# Fitting a Nanobody to a Polar, Loop-Rich Site

A site rich in carboxylates and exposed backbone poses a chemical problem: a binder must replace the water it strips from these groups, and has little hydrophobic surface to offset the cost. The YopX protein domain-containing protein of Listeria booriae presents such a site to a 124-residue nanobody.

Target sequence: MKTSEYEEIRKNEGDRYEFKYKGFDCKIIRIEPSTNGHLCGYVAIPWESKLHGISIPEIEGKYDIHTHGGITYAEFERDNQYWLGFDCAHAGDLIPTFKYFYNSGETYRDMEYVKKNLMLMVDSIIEVGVR

Starting nanobody: QVQLVESGGGLVQAGGSLTLSCVASGRTRNTNVIGWFRQAPGKEREFVAAILLKGDGTNYADSVKGRFTISRDDAKNTVYLQMNSLKPEETAVYYCAAANSYFALPPEKRYAYWGQGTQVTVSS

The two are predicted to dock like this:
């Protein structure tokens, strides 16, 4: 991605977006804007959820959770909430600062794309249910 | 669910060579990276090398550059670690690990799937 195109994208959509969807806390974060610049989506998992506190292999082995490219984040954070997430750094994704991707036809996954996939992720988490 | 099975470990003299293999099976369509890690007794697990499964790219720990080579055979779903000029301090259990994302080059905690490990012993 050209530097001027990347700067325009960042100006228009920002580096961070937080929202609630069906009672779930969601956030979108631009990772390492100067060296990477891809977006990641995260959802906080309620302690009542069957997904709370279990590992990525356990989740992916037992449940059908919607993501972009698989779950890549599963951590307790400083707020003592358990967060699941995905990133936009998979085959076919354009990482804005990686010059060698320019000629391979990768797609930049923007804020709207990540938000849409987070909403689908939340819907699939709700279908898994509570304990 | 991705399953990883390492093989090729054993006993080798200092200066010698070994080739490790990692066979991946199961739902591998989201797997973008295979990496090798090692853990010596009483030490933390450390990164050795990683390879992209889609596209081109490898990454090596500075301590193994020029001596170790990571490669893949897509027809066999296998990643290889060729280890040359082995040193006694490289005695460790070697683990194969898989990540869904390119972002796993190299941080260990981004690898969600781990093999059982294969022992490498380098005698002096």
């Amino acid at each position: 991605m050209k530097t001027s195109e990347y700067e325009e994208i960042r100006k228009n959509e920002g580096d961070r977006y937080e929202f609630k969807y069906k009672g779930f806390d969601c956030k979108i974060i631009r990772i390492e804007p100067s060296t990477n610049g891809h977006l990641c989506g995260y959802v906080a998992i309620p302690w009542e959820s069957k997904l709370h506190g279990i590992s990525i292999p356990e989740i992916e082995g037992k449940y059908d959770i919607h993501t972009h490219g698989g779950i890549t984040y599963a951590e307790f954070e400083r707020d003592n909430q358990y967060w699941l997430g995905f990133d936009c750094a998979h085959a076919g994704d354009l990482i804005p600062t990686f010059k060698y991707f320019y000629n391979s036809g990768e797609t930049y996954r923007d804020m709207e794309y990540v938000k849409k996939n987070l909403m689908l992720m939340v819907d699939s988490i709700i279908e898994v249910g509570v304990r | 669910q991705v399953q990883l099975v390492e093989s090729g470990g054993g006993l080798v003299q200092a200066g010698g060579s070994l080739t490790l293999s990692c066979v991946a099976s199961g739902r591998t369509r989201n797997t973008n990276v295979i990496g090798w890690f090692r853990q010596a007794p009483g030490k933390e697990r450390e990164f050795v090398a990683a390879i992209l499964l889609k596209g081109d790219g490898t990454n090596y720990a500075d301590s193994v550059k020029g001596r170790f080579t990571i490669s893949r055979d897509d027809a066999k779903n296998t990643v290889y670690l060729q280890m040359n000029s082995l040193k006694p301090e490289e005695t460790a259990v070697y683990y194969c690990a898989a990540a869904n994302s390119y972002f796993a080059l190299p941080p260990e905690k981004r690898y969600a799937y781990w093999g059982q490990g294969t022992q490498v012993t380098v005698s002096s």

All structures and binding outcomes here are computed predictions, unsupported by experiment. Each design is made from and compared with the current lead, initially the starting nanobody. Numbering is sequential along each chain and follows no antibody scheme.

## 1. K54F

K54F replaces a CDR2 lysine that rests against target A91. Under this variant, interaction with the target is predicted to be favoured, and it becomes the current lead. F54 keeps the contact, while binder N32 shifts its hydrogen bond from target H90 to the A91 backbone. A nonpolar ring plausibly suits the alanine methyl group better than a flexible, charged chain.

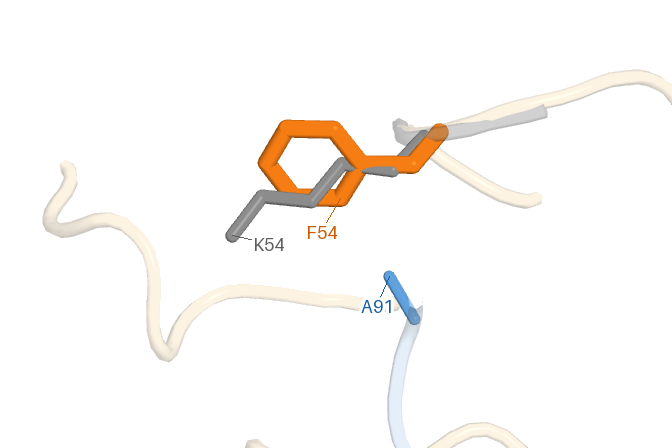
K54F beside target A91, with the old side chain in gray, the new one in orange and the target in blue. These views use one predicted model apiece and draw its polar contacts as dashes; the discussion ignores those that don't recur across predictions.

## 2. N100G

N100G removes a CDR3 side chain that hydrogen-bonds to target E60 and the I71 backbone; the residue's own backbone bonds to target H90. Against the current lead, the variant loses heavily on predicted affinity. No reliable binding pose emerges, probably because glycine both deletes the amide and loosens the loop.

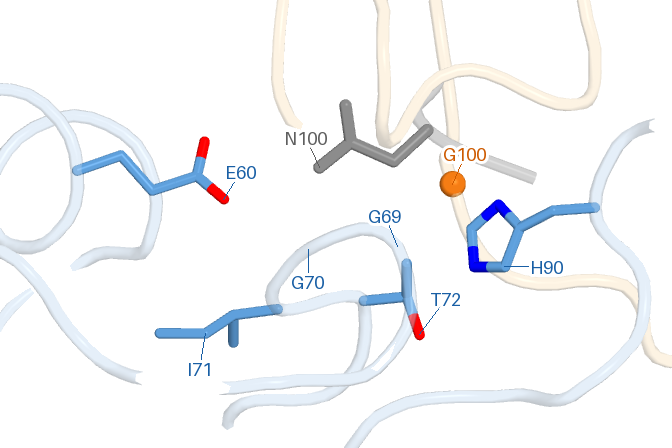
N100G among target E60, I71 and H90.

## 3. N32A, S101T and A112Y

In the current lead, binder N32 contacts target H90 and A91, S101 hydrogen-bonds to target D87, and A112 lies against target I56 and P57. Modelled binding after N32A, S101T and A112Y moves sharply downward. The nanobody cannot be placed with confidence. Lost hydrogen bonding or crowding could be responsible, but no single mutation can be blamed.

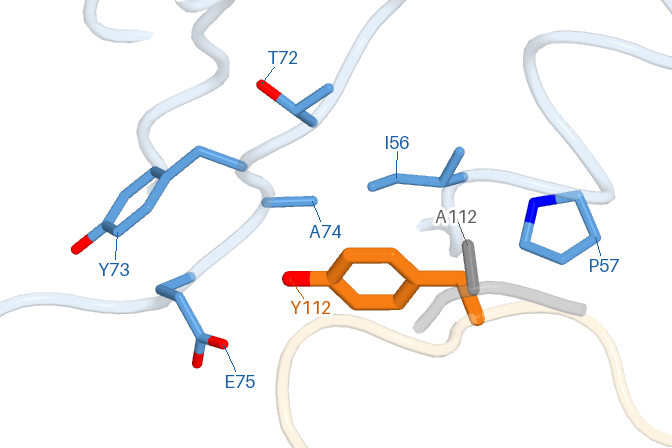
A112Y near target I56, P57 and T72.

## 4. Y102R, F103Y and A112H

These mutations all fall in CDR3. Y102 pairs its backbone with that of target A89 and touches target H90, A91 and F101. F103 meets target I31, N36 and H38, and A112 meets target I56 and P57. The combined change increases predicted affinity and is carried forward.

R102 keeps the backbone pairing, hydrogen-bonds to the target backbone at A89, H90 and D93, and forms a salt bridge with target E106. Y103 adds a hydrogen bond to target E32, and H112 reaches target T72. Additional donors seem well suited to this acidic surface, although this design does not separate their contributions.

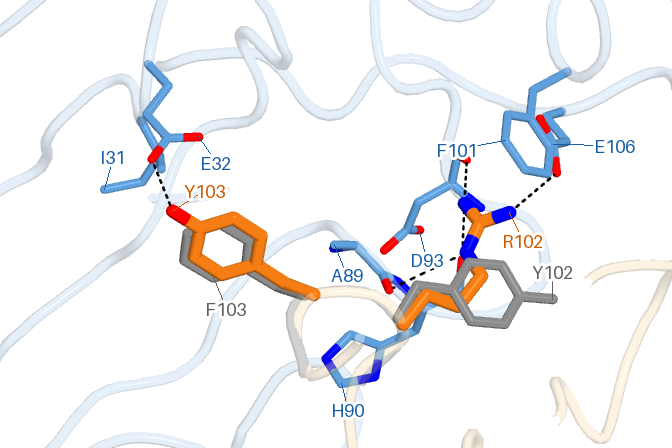
Y102R and F103Y with target I31, E32, A89, H90, D93 and E106.

## 5. R102A

R102A truncates the arginine that engages target A89, H90, D93 and E106. The computed verdict is reduced binding, so arginine stays. A102 retains only the backbone pairing with target A89, and new contacts from binder R27, N30 and N32 do not compensate. This suggests that the arginine side chain contributes in its own right.

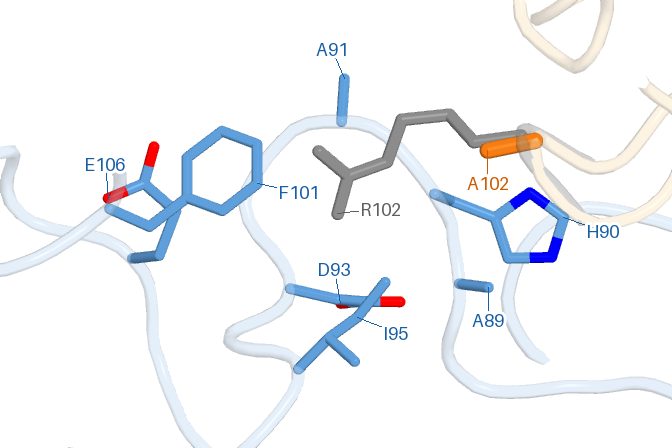
R102A with target A89, H90, D93 and E106.

## 6. S101H

S101H puts a ring in place of the serine that hydrogen-bonds to target D87 and the A89 backbone. If it is introduced, binding is expected to weaken greatly. No dependable pose is found, plausibly because imidazole cannot fit where the small hydroxyl sits.

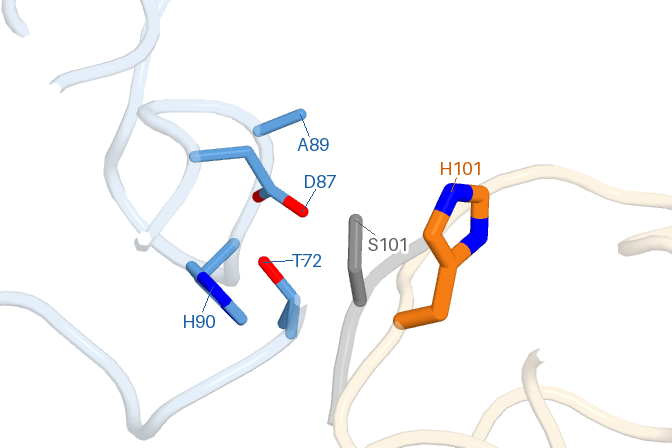
S101H among target T72, D87, A89 and H90.

## 7. H112Q

H112Q exchanges the ring lying against target I56, P57 and T72 for a flexible amide. Interaction with the target is predicted to be strongly disfavoured, and the variant's placement is uncertain. Histidine's shape may matter more than its polarity, though the earlier leads with alanine show that a ring is not always required.

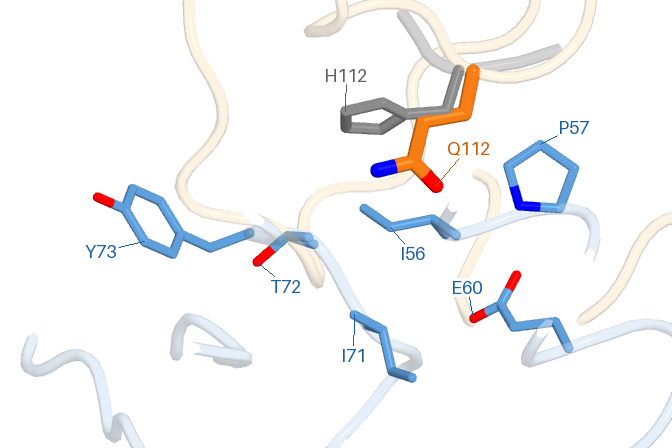
H112Q, laid onto the earlier design's pose, near target I56, P57 and T72.

## 8. N30P

N30P alters a CDR1 residue that sits against target G69. The variant loses to the current lead on modelled affinity by a wide margin. P30 only grazes that glycine. Proline restricts the backbone and lacks an amide hydrogen, so it may also distort CDR1.

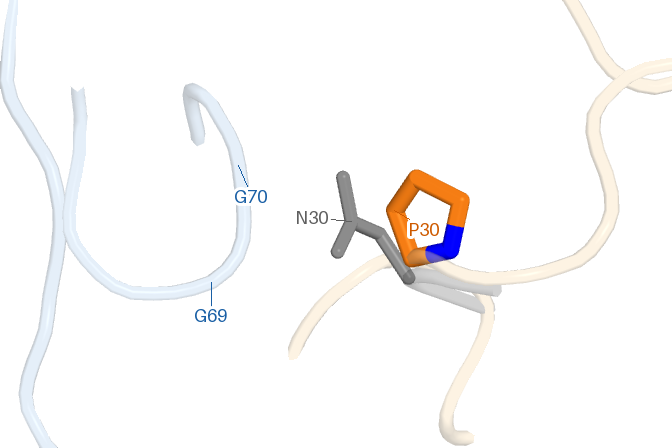
N30P beside target G69 and G70.

## 9. N32E

N32E places a charge where binder N32 touches target H90 and hydrogen-bonds to the A91 backbone. Predicted binding moves upward, making this design the current lead. Binder E32 preserves both interactions, and N30 gains contact with target G70. R102 now touches target A91 but loses its bonds to the H90 and D93 backbones. A carboxylate may be the better hydrogen-bond acceptor here, although these mixed changes do not clearly explain the gain.

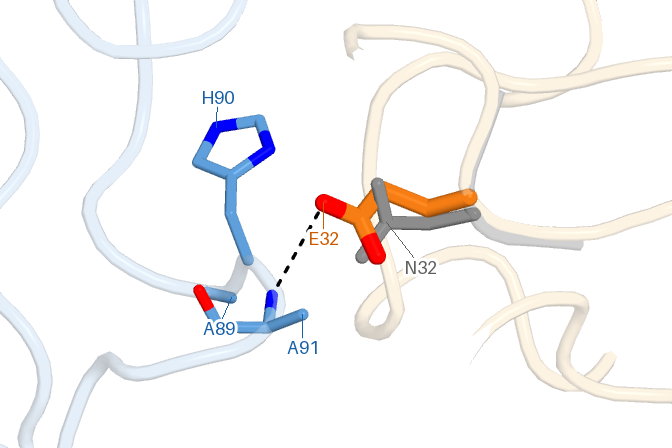
N32E with target A89, H90 and A91.

## 10. N30H, E32Y and R102I

Before these mutations, binder N30 touches target G69 and G70, while binder E32 and R102 engage the target loop from A89 to A91. Together the changes greatly decrease predicted affinity. H30 gains a hydrogen bond to the target G69 backbone, but Y32 lacks the bond to target A91, and I102 contacts only target A89. A looser hold on that loop is a likely cause, though the mutations are not isolated.

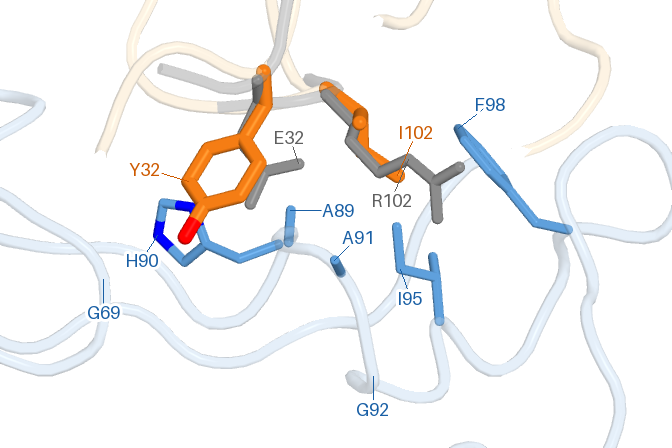
R102I and E32Y around target A89, H90 and A91.

## 11. A104G

A104G removes a methyl group from a CDR3 residue with no persistent target contact. The modelled verdict is reduced binding. G104 likewise makes no lasting contact, so the contacts offer no explanation; greater loop flexibility is one possibility.

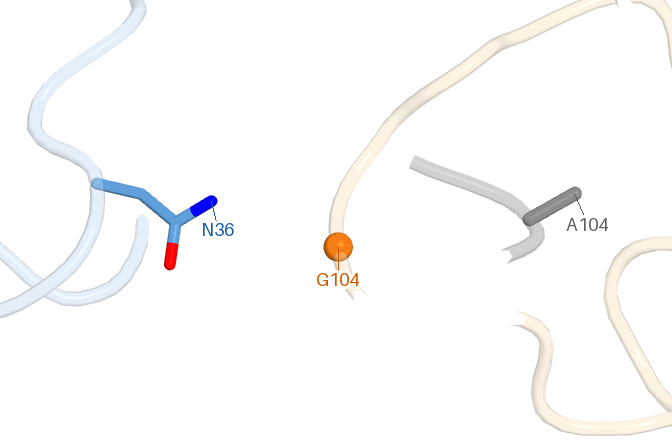
A104G near target N36, with the old binder laid onto the new pose.

## 12. R102Y

R102Y restores the starting tyrosine where arginine contacts target A89, H90 and A91. With this mutation, binding is expected to weaken markedly. Y102 still touches H90 and A91 but loses the backbone pairing with A89, and binder Y103 loses its bond to target E32. New contacts, including a salt bridge from binder R110 to target D87, do not make up the difference. Because tyrosine supports the pairing in the starting design, its fit appears to depend on its neighbours.

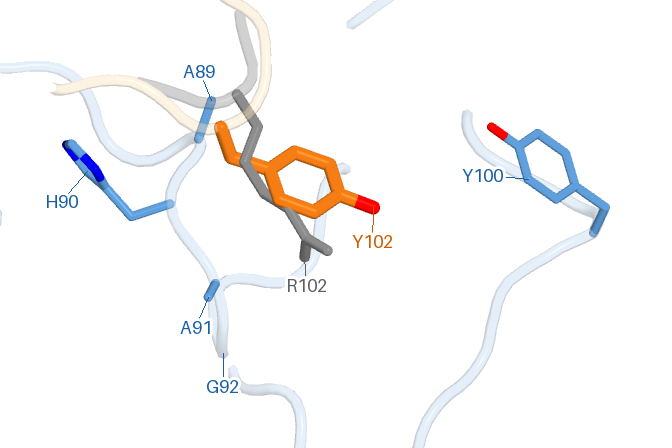
R102Y with target A89, H90 and A91.

## 13. N30Y, N100R and Y103G

In the current lead, binder N30 meets target G69 and G70, N100 bonds to target E60, I71 and H90, and Y103 engages target I31, E32, N36 and H38. Under the triple mutation, predicted interaction is strongly disfavoured. No trustworthy pose results. Loss of N100 may contribute, as N100G suggests, but so may the other mutations.

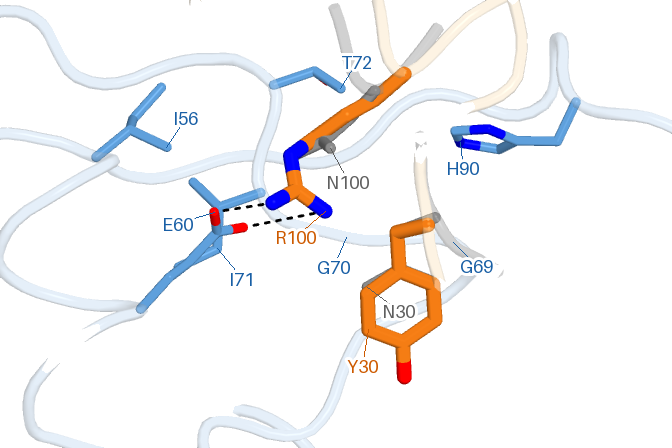
N100R and N30Y near target E60, G69, G70, I71 and H90.

## 14. N30L

N30L substitutes a similarly sized hydrocarbon for the amide against target G69 and G70. It loses to the current lead on computed affinity. L30 keeps only the G69 contact, perhaps because this stretch of bare backbone offers little to a hydrophobic side chain.

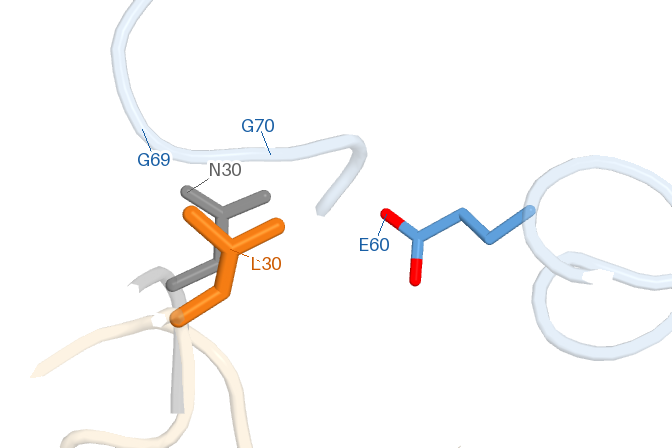
N30L near target E60, G69 and G70.

## 15. P107I

P107I replaces a CDR3 proline that has no stable contact with the target. Modelled binding moves upward, and the mutation is kept. I107 makes no stable contact either, but binder E32 gains a hydrogen bond to target H90, while Y103 loses touch with target N36. The benefit is presumably indirect, through the conformation of CDR3.

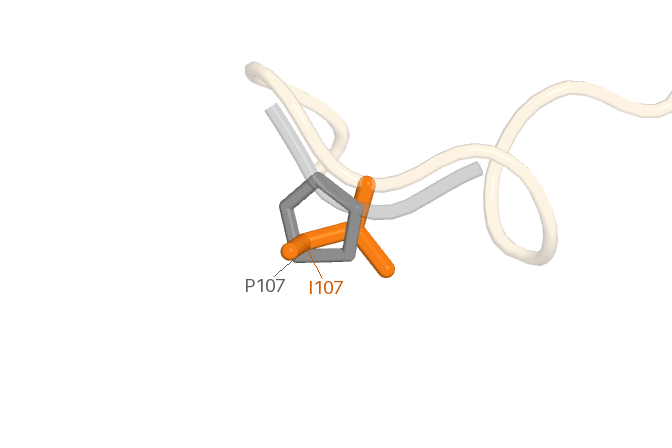
P107I, with no target residue close enough to be drawn.

## 16. H112V

H112V shortens the side chain that now rests against target I56 and T72. The change greatly decreases predicted affinity, so histidine stays. V112 reaches only I56, and binder E32 loses its bond to target H90, although Y103 regains target N36. As with glutamine, the replacement seems unable to reproduce the ring's fit.

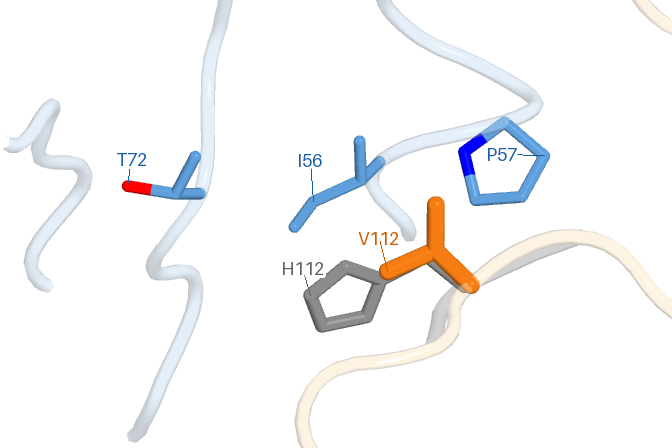
H112V near target I56, P57 and T72.

## What the target favours

Design 15 is the best overall, carrying N32E, K54F, Y102R, F103Y, P107I and A112H. It is predicted to bind far better than the starting nanobody, and its interface is modelled with confidence.

Its sequence: QVQLVESGGGLVQAGGSLTLSCVASGRTRNTEVIGWFRQAPGKEREFVAAILLFGDGTNYADSVKGRFTISRDDAKNTVYLQMNSLKPEETAVYYCAAANSRYALPIEKRYHYWGQGTQVTVSS

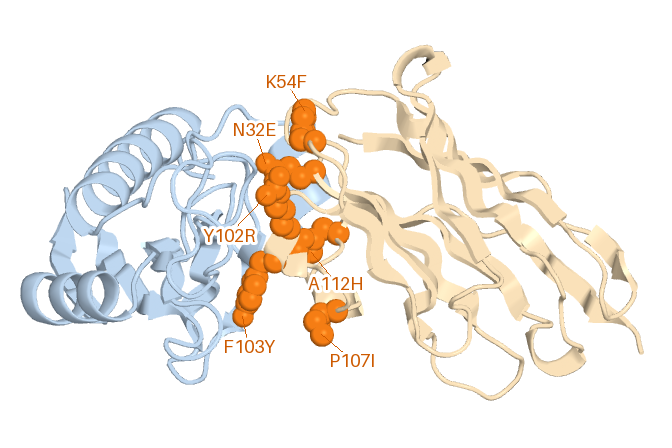
The final complex, with the target in pale blue, the binder in pale orange and side chains that differ from the start as orange spheres.

The predictions favour an interface carried by CDR3, with compact polar residues at its centre: N100 for target E60, I71 and H90, and S101 for target D87 and A89. Arginine is preferred at binder position 102, where it pairs with the target A89 backbone and can reach E106. Polar rings flank this centre, with Y103 bonding to target E32, H112 lying against target I56 and T72, and the unvaried Y113 meeting target P57 and E60.

Elsewhere in the binder, the predictions favour asparagine at 30 against the target's glycines, glutamate at 32 beside target H90 and A91, phenylalanine at 54 against A91, and isoleucine at 107. They argue against glycine at 100 or 104, a bulky ring at 101, alanine or tyrosine at 102, proline or leucine at 30, and glutamine or valine at 112.